The target was UPF0102 protein A3D21_04765 from Nitrospirota. Its site combined hydrophobic and charged strand residues with neighbouring loop and helix residues.

Target sequence: MVKESTRAKGKLGEDAAIKYLMANNYLIIERNYKNRLGEIDLIARDGDTIVFIEVKSRSTLHYGNPEAAVDLRKQNKIIRVALSYINEKKCSDHPCRFDVVSIYGNKLEVIKNAFEIQERFLW

Starting binder, a 91-residue minibinder: NEEEENRLPLKKVLEEGKKILSGFWSPEKLERVAEKILSSPELIEELKEMLRENGVAFTMEGLTVVLDEGIDPNGAKNVIFNFFAAVLKEQ

Predicted structure:
């Protein structure tokens, strides 16, 4: 008997993202990182930069909205988790950025620096 | 042999990997996993498969990855670094 789940489909999207990122010289440090503040899909290095990555997959709809790949509430959660990670790993001396891997239809796109830490969050 | 960029002794590449991955894992774990990779035929075969899957054409001379002409050594090293990180995460 073959079992299928919607999570298996999302996991295949993340596997494709990892393969693409590795081909583009990212070094994948963490997958599915979680703490009490939330979770981050991937954490990687791109050269000296620590990159926090959200993987977005759209399997059935083709709405053209690349600039709104991650809503502000999700951005804020990712930022909080990322700041906690940086503090726990004592790696604040490295620059960081937030990338989005967008998968829609058969197309994979990396949006570098998709959102930034707003100064209000440094409180 | 010279210090040609197309010859990648795994021990040397893993030493470089320990520096890059410093701060993400303890020095003790980095050392233990690096030595495990160097001493495990099964992990060496997994690394070779990962190199092939990522388009790295090579031959092995002992524990040295010898890259074919035209293969970017930095790209090949990045595959090895990602393999190292993957094994570290499994511990």

All structures and binding effects described here were computed, and none was measured experimentally. Each mutant was compared with its parent, the best design up to that point.

## Mutant 1: I20→D and N54→V

In the binder, the backbone of I20 (helix 2) hydrogen-bonded to target R45, and N54 (helix 4) grazed target M22. With I20→D and N54→V included, the binder was predicted to underperform the parent, which was retained. No reliable pose emerged. Replacing a hydrophobic side chain with a charge may have disturbed helix 2, but the two effects could not be separated.

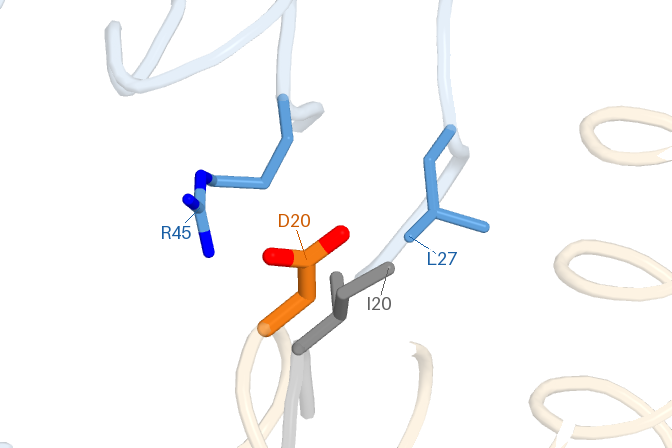
I20→D near target L27 and R45, with the old side chain in gray, the new one in orange and target residues in blue. Only one of the repeated predictions is pictured each time, with dashes for its possible hydrogen bonds; the discussion ignores those that don't recur across predictions.

## Mutant 2: M60→I

Binder M60, in strand 2, had no lasting contact with the target. Given M60→I, predicted binding stayed about level. Isoleucine also made no steady contact, which probably explained the indifference, and the change was not kept.

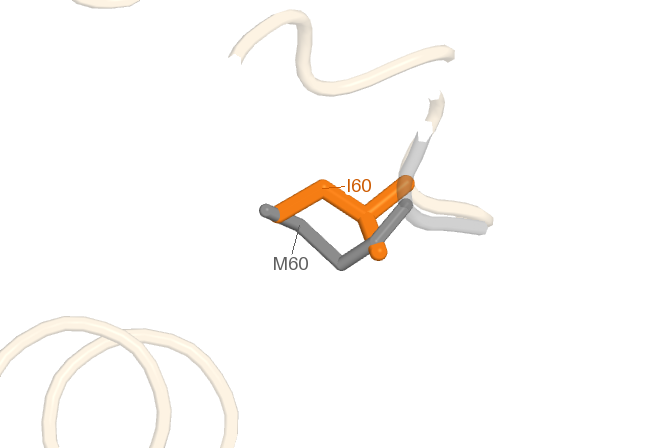
M60→I, with no target residue near enough to be drawn.

## Mutant 3: F24→E and W25→V

In a binder loop, F24 lay against target I29, R45, I50 and Y85, while W25 also rested on I29. Together, F24→E and W25→V seemed to diminish predicted affinity sharply. The mutant could not be placed with confidence and was discarded. Losing both rings probably uncovered a largely hydrophobic patch that glutamate and the small valine were ill suited to fill.

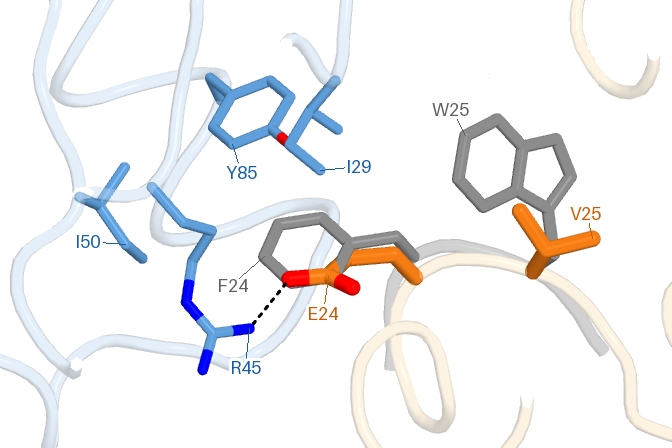
F24→E and W25→V beside target I29, R45, I50 and Y85.

## Mutant 4: N78→S

Binder N78, in helix 5, leaned on target N25 and hydrogen-bonded to the backbone of target Y26. The N78→S mutant was expected to bind far more weakly than the parent, and was not kept. Its pose was uncertain. Serine can form hydrogen bonds, but may have been too short to reach the target backbone.

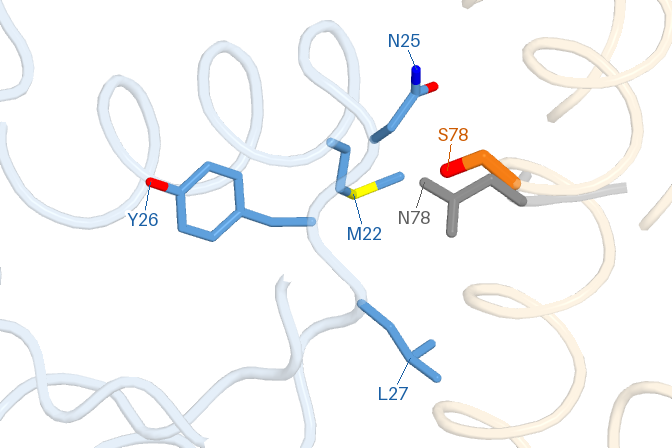
N78→S with target M22, N25, Y26 and L27.

## Mutant 5: E53→W

Binder E53, in helix 4, made only slight contact with target K19. Binding was computed for E53→W, which hurt it badly, so the parent stood. No dependable pose was found. The change may have removed a favorable charge near the lysine, added more bulk than the position allowed, or both.

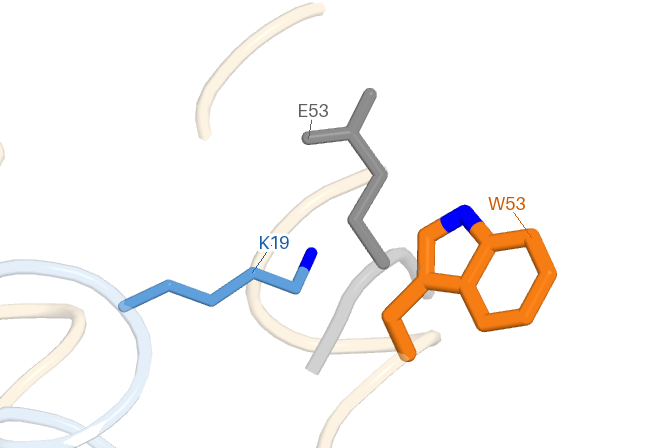
E53→W near target K19, with the mutant laid onto the parent's pose.

## Mutant 6: W25→L

W25→L replaced the binder loop tryptophan that rested on target I29. With this change, the binder was predicted to fall far short of the parent, and tryptophan stayed. The mutant had no convincing pose even though binder F24 remained. Hydrophobic character alone thus appeared insufficient at position 25, where the broad ring may have both covered I29 and shaped the loop.

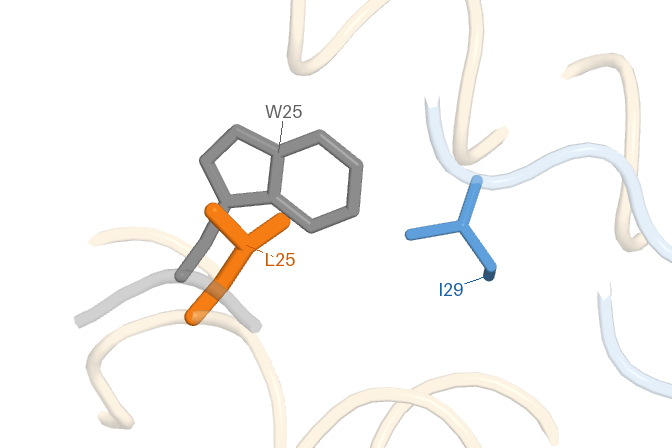
W25→L beside target I29.

## Mutant 7: F81→L

Binder F81, in helix 5, sat against target L27. Given F81→L, predicted binding rose greatly, and this mutant became the parent. Leucine only brushed L27, so added contact did not explain the gain. The smaller hydrophobic side chain may have let the surrounding interface settle more comfortably.

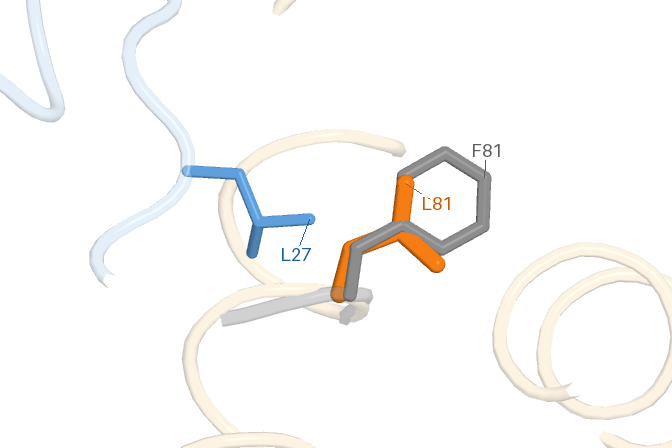
F81→L beside target L27.

## Mutant 8: L21→M

Binder L21, in helix 2, also lay against target L27. L21→M registered as a predicted regression from the parent and was dropped. Methionine reached target L27 and I29, and binder K89 gained packing against I29. These extra contacts did not account for the loss, though a flexible methionine may have fitted less snugly than branched leucine.

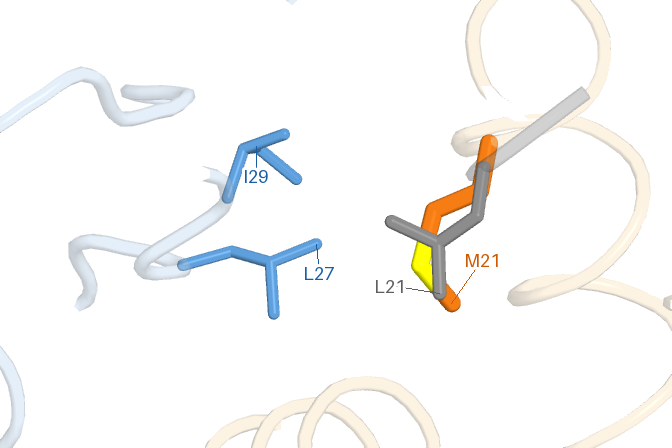
L21→M with target L27 and I29.

## Mutant 9: N54→F and A85→W

Binder N54 skimmed target M22, and binder A85, in helix 5, lightly touched target L27 and I28. The pair N54→F and A85→W seemed to diminish modelled affinity severely and was not adopted. No trustworthy pose resulted. Two large rings may have crowded the interface, although neither could be blamed individually.

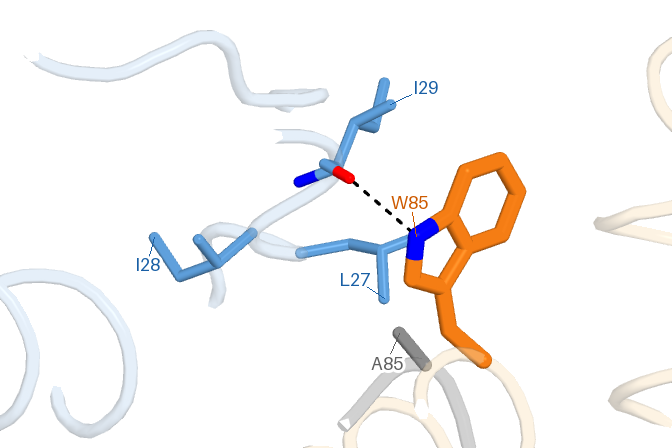
A85→W with target L27, I28 and I29.

## Mutant 10: I20→W

Binder I20 engaged target R45 through its own backbone. The I20→W mutant was expected to bind much more weakly than the parent, so isoleucine was retained. Tryptophan preserved the hydrogen bond and added packing against target R45, G47 and D48, leaving the loss unexplained by contacts. Possibly the large ring shielded polar groups from water without compensating them.

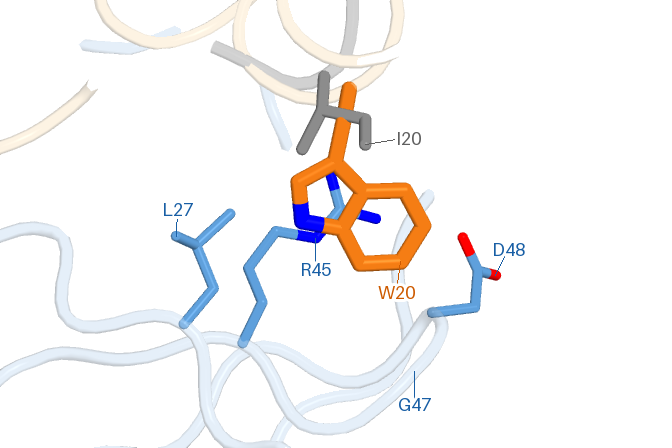
I20→W with target L27, R45, G47 and D48.

## Mutant 11: N54→W

Binder N54, in marginal contact with target M22, was here changed alone. Binding was modelled for N54→W, which hurt it greatly, and the parent was kept. The mutant found no reliable pose. Position 54 appeared to have little room for a large ring, consistent with the earlier mutant that carried phenylalanine there.

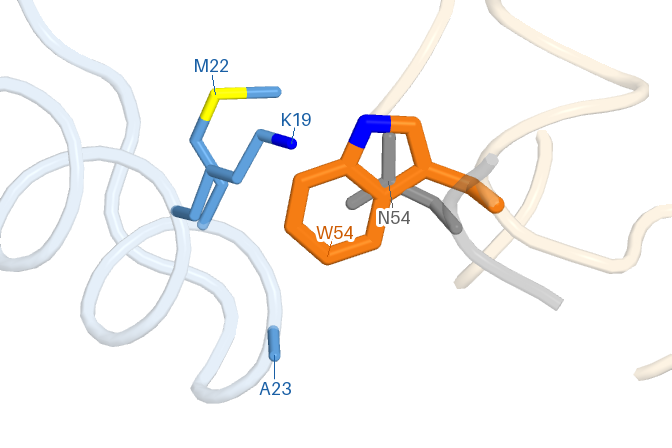
N54→W near target K19, M22 and A23.

## Mutant 12: L81→K

The parent's L81 lightly contacted target L27. With L81→K included, the binder was predicted to underperform the parent by a wide margin, and leucine remained. Lysine still grazed L27 and binder I20 gained packing there, but binder W25 lost its hold on target I29. A charge beside this hydrophobic surface probably shifted the interface, suggesting that position 81 needed a nonpolar side chain of moderate size.

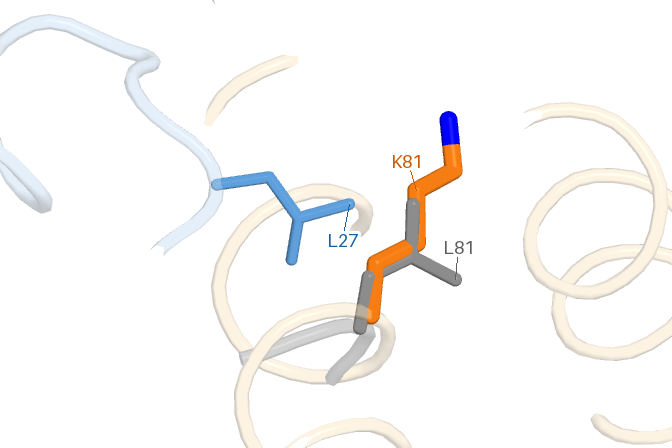
L81→K beside target L27.

## Mutant 13: M50→F and F84→Y

Binder M50, in helix 4, pressed against target M22, whereas binder F84, in helix 5, had no persistent target contact. Given M50→F and F84→Y, predicted binding rose, and both entered the parent alongside L81. F50 still lay against M22, and Y84 made no steady contact. A rigid ring may have offered the target methionine a better surface, but neither change was tested alone.

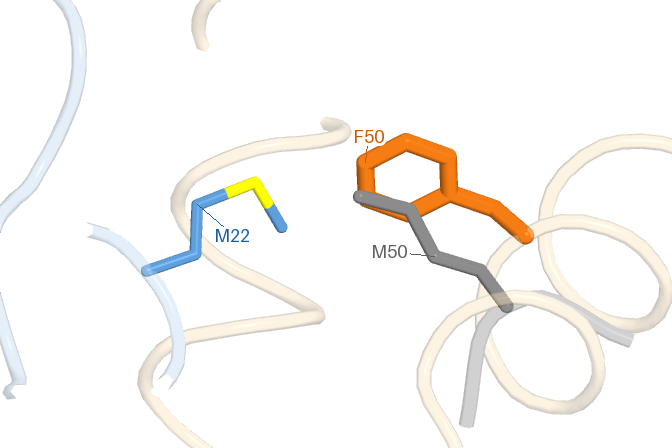
M50→F beside target M22.

## Mutant 14: F50→G and E53→M

In the new parent, F50 covered target M22, and the backbone of E53 hydrogen-bonded to target K19. F50→G with E53→M amounted to a large predicted regression, and neither was kept. The pose could not be established. Glycine offered no side chain to M22 and may have loosened helix 4, while losing the charge at position 53 could also have contributed.

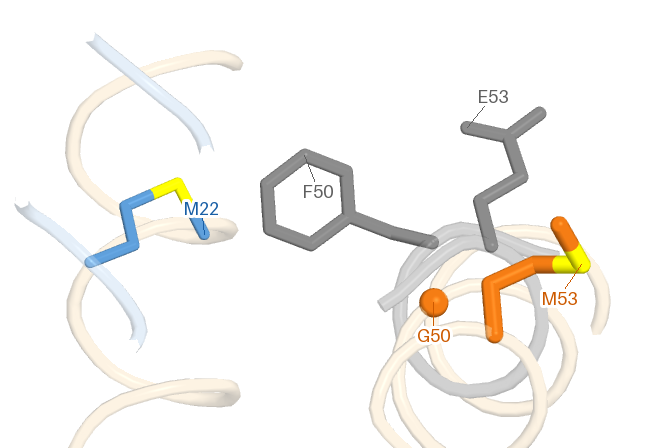
F50→G and E53→M near target M22.

## Mutant 15: K89→R

Binder K89, in helix 5, only skirted target I28, I29 and E30. K89→R seemed to enhance predicted affinity and was carried forward. Arginine hydrogen-bonded to the backbone of target I28 and lay along I29, E30 and R31. Its longer reach and flat guanidinium group probably suited the strand's available backbone while preserving the positive charge.

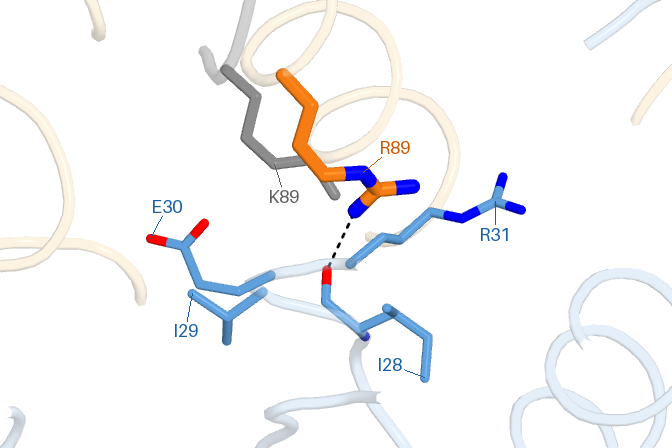
K89→R with target I28, I29, E30 and R31.

## Mutant 16: F50→M and N78→I

Binder F50 rested on target M22, while binder N78 touched target N25 and hydrogen-bonded to the backbones of M22 and Y26. The mutant with F50→M and N78→I was expected to bind more weakly than the parent, and was set aside. Both positions kept their packing partners, but isoleucine could not supply the hydrogen bonds. Their loss was a plausible cause, in keeping with N78→S, although the return to methionine may have shared responsibility.

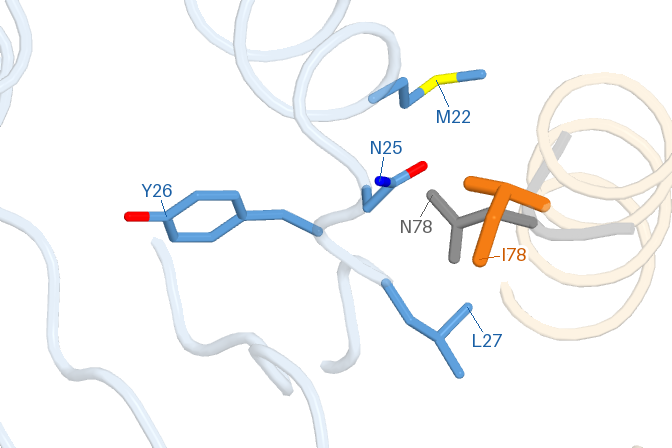
N78→I with target M22, N25, Y26 and L27.

## Mutant 17: N74→E

Binder N74, in helix 5, made glancing contact with target N25. Binding was computed for N74→E, which neither helped nor hurt appreciably, so asparagine stayed. Glutamate touched N25 just as lightly, suggesting a peripheral position that tolerated a charge.

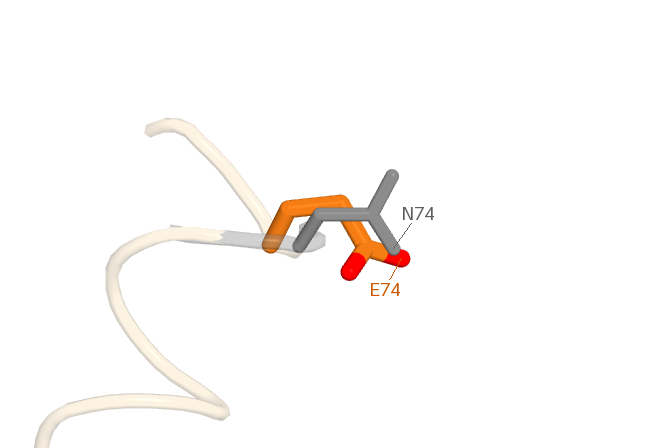
N74→E, with no target residue close enough to be shown.

## The best design and what the target favored

Mutant 15 ranked highest overall. It carried M50→F, F81→L, F84→Y and K89→R, had a confidently modelled interface, and was predicted to bind far better than the starting design.

Final sequence: NEEEENRLPLKKVLEEGKKILSGFWSPEKLERVAEKILSSPELIEELKEFLRENGVAFTMEGLTVVLDEGIDPNGAKNVILNFYAAVLREQ

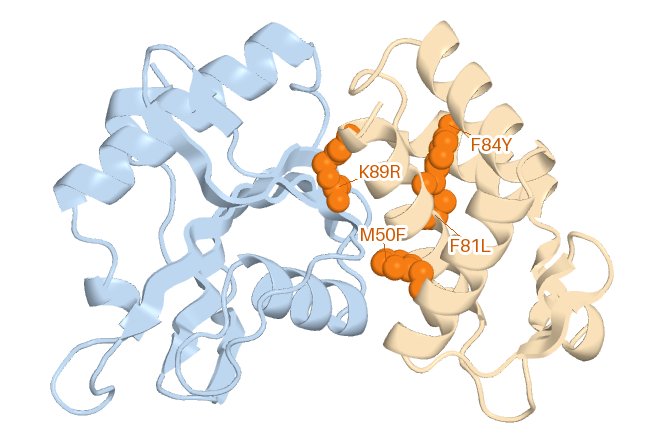
The final complex, with the target in pale blue, the binder in pale orange and side chains that differ from the start as orange spheres.

The predictions favored a binder that covered the target's hydrophobic residues with closely fitting side chains. The binder's aromatic F24 and W25 lay over target I29, with F24 extending to target R45, I50 and Y85. Near target L27, leucine was preferred to methionine at binder position 21, and to phenylalanine or lysine at position 81. Binder F50 covered target M22, although its benefit was seen only together with Y84.

The favored design also hydrogen-bonded to the target's backbone through binder N78, R89 and N82, the last of which was never varied. The backbones of binder I20, F24 and E53 added bonds to target R45, K89 and K19, respectively, while binder positions 60 and 74 were indifferent to the changes tried.

The predictions argued against removing the binder's loop rings, replacing N78 with a shorter or nonpolar residue, putting lysine at position 81, or placing tryptophan at positions 20, 53 or 54. More contact did not reliably improve predicted binding, and the size and chemistry of each side chain appeared to matter more.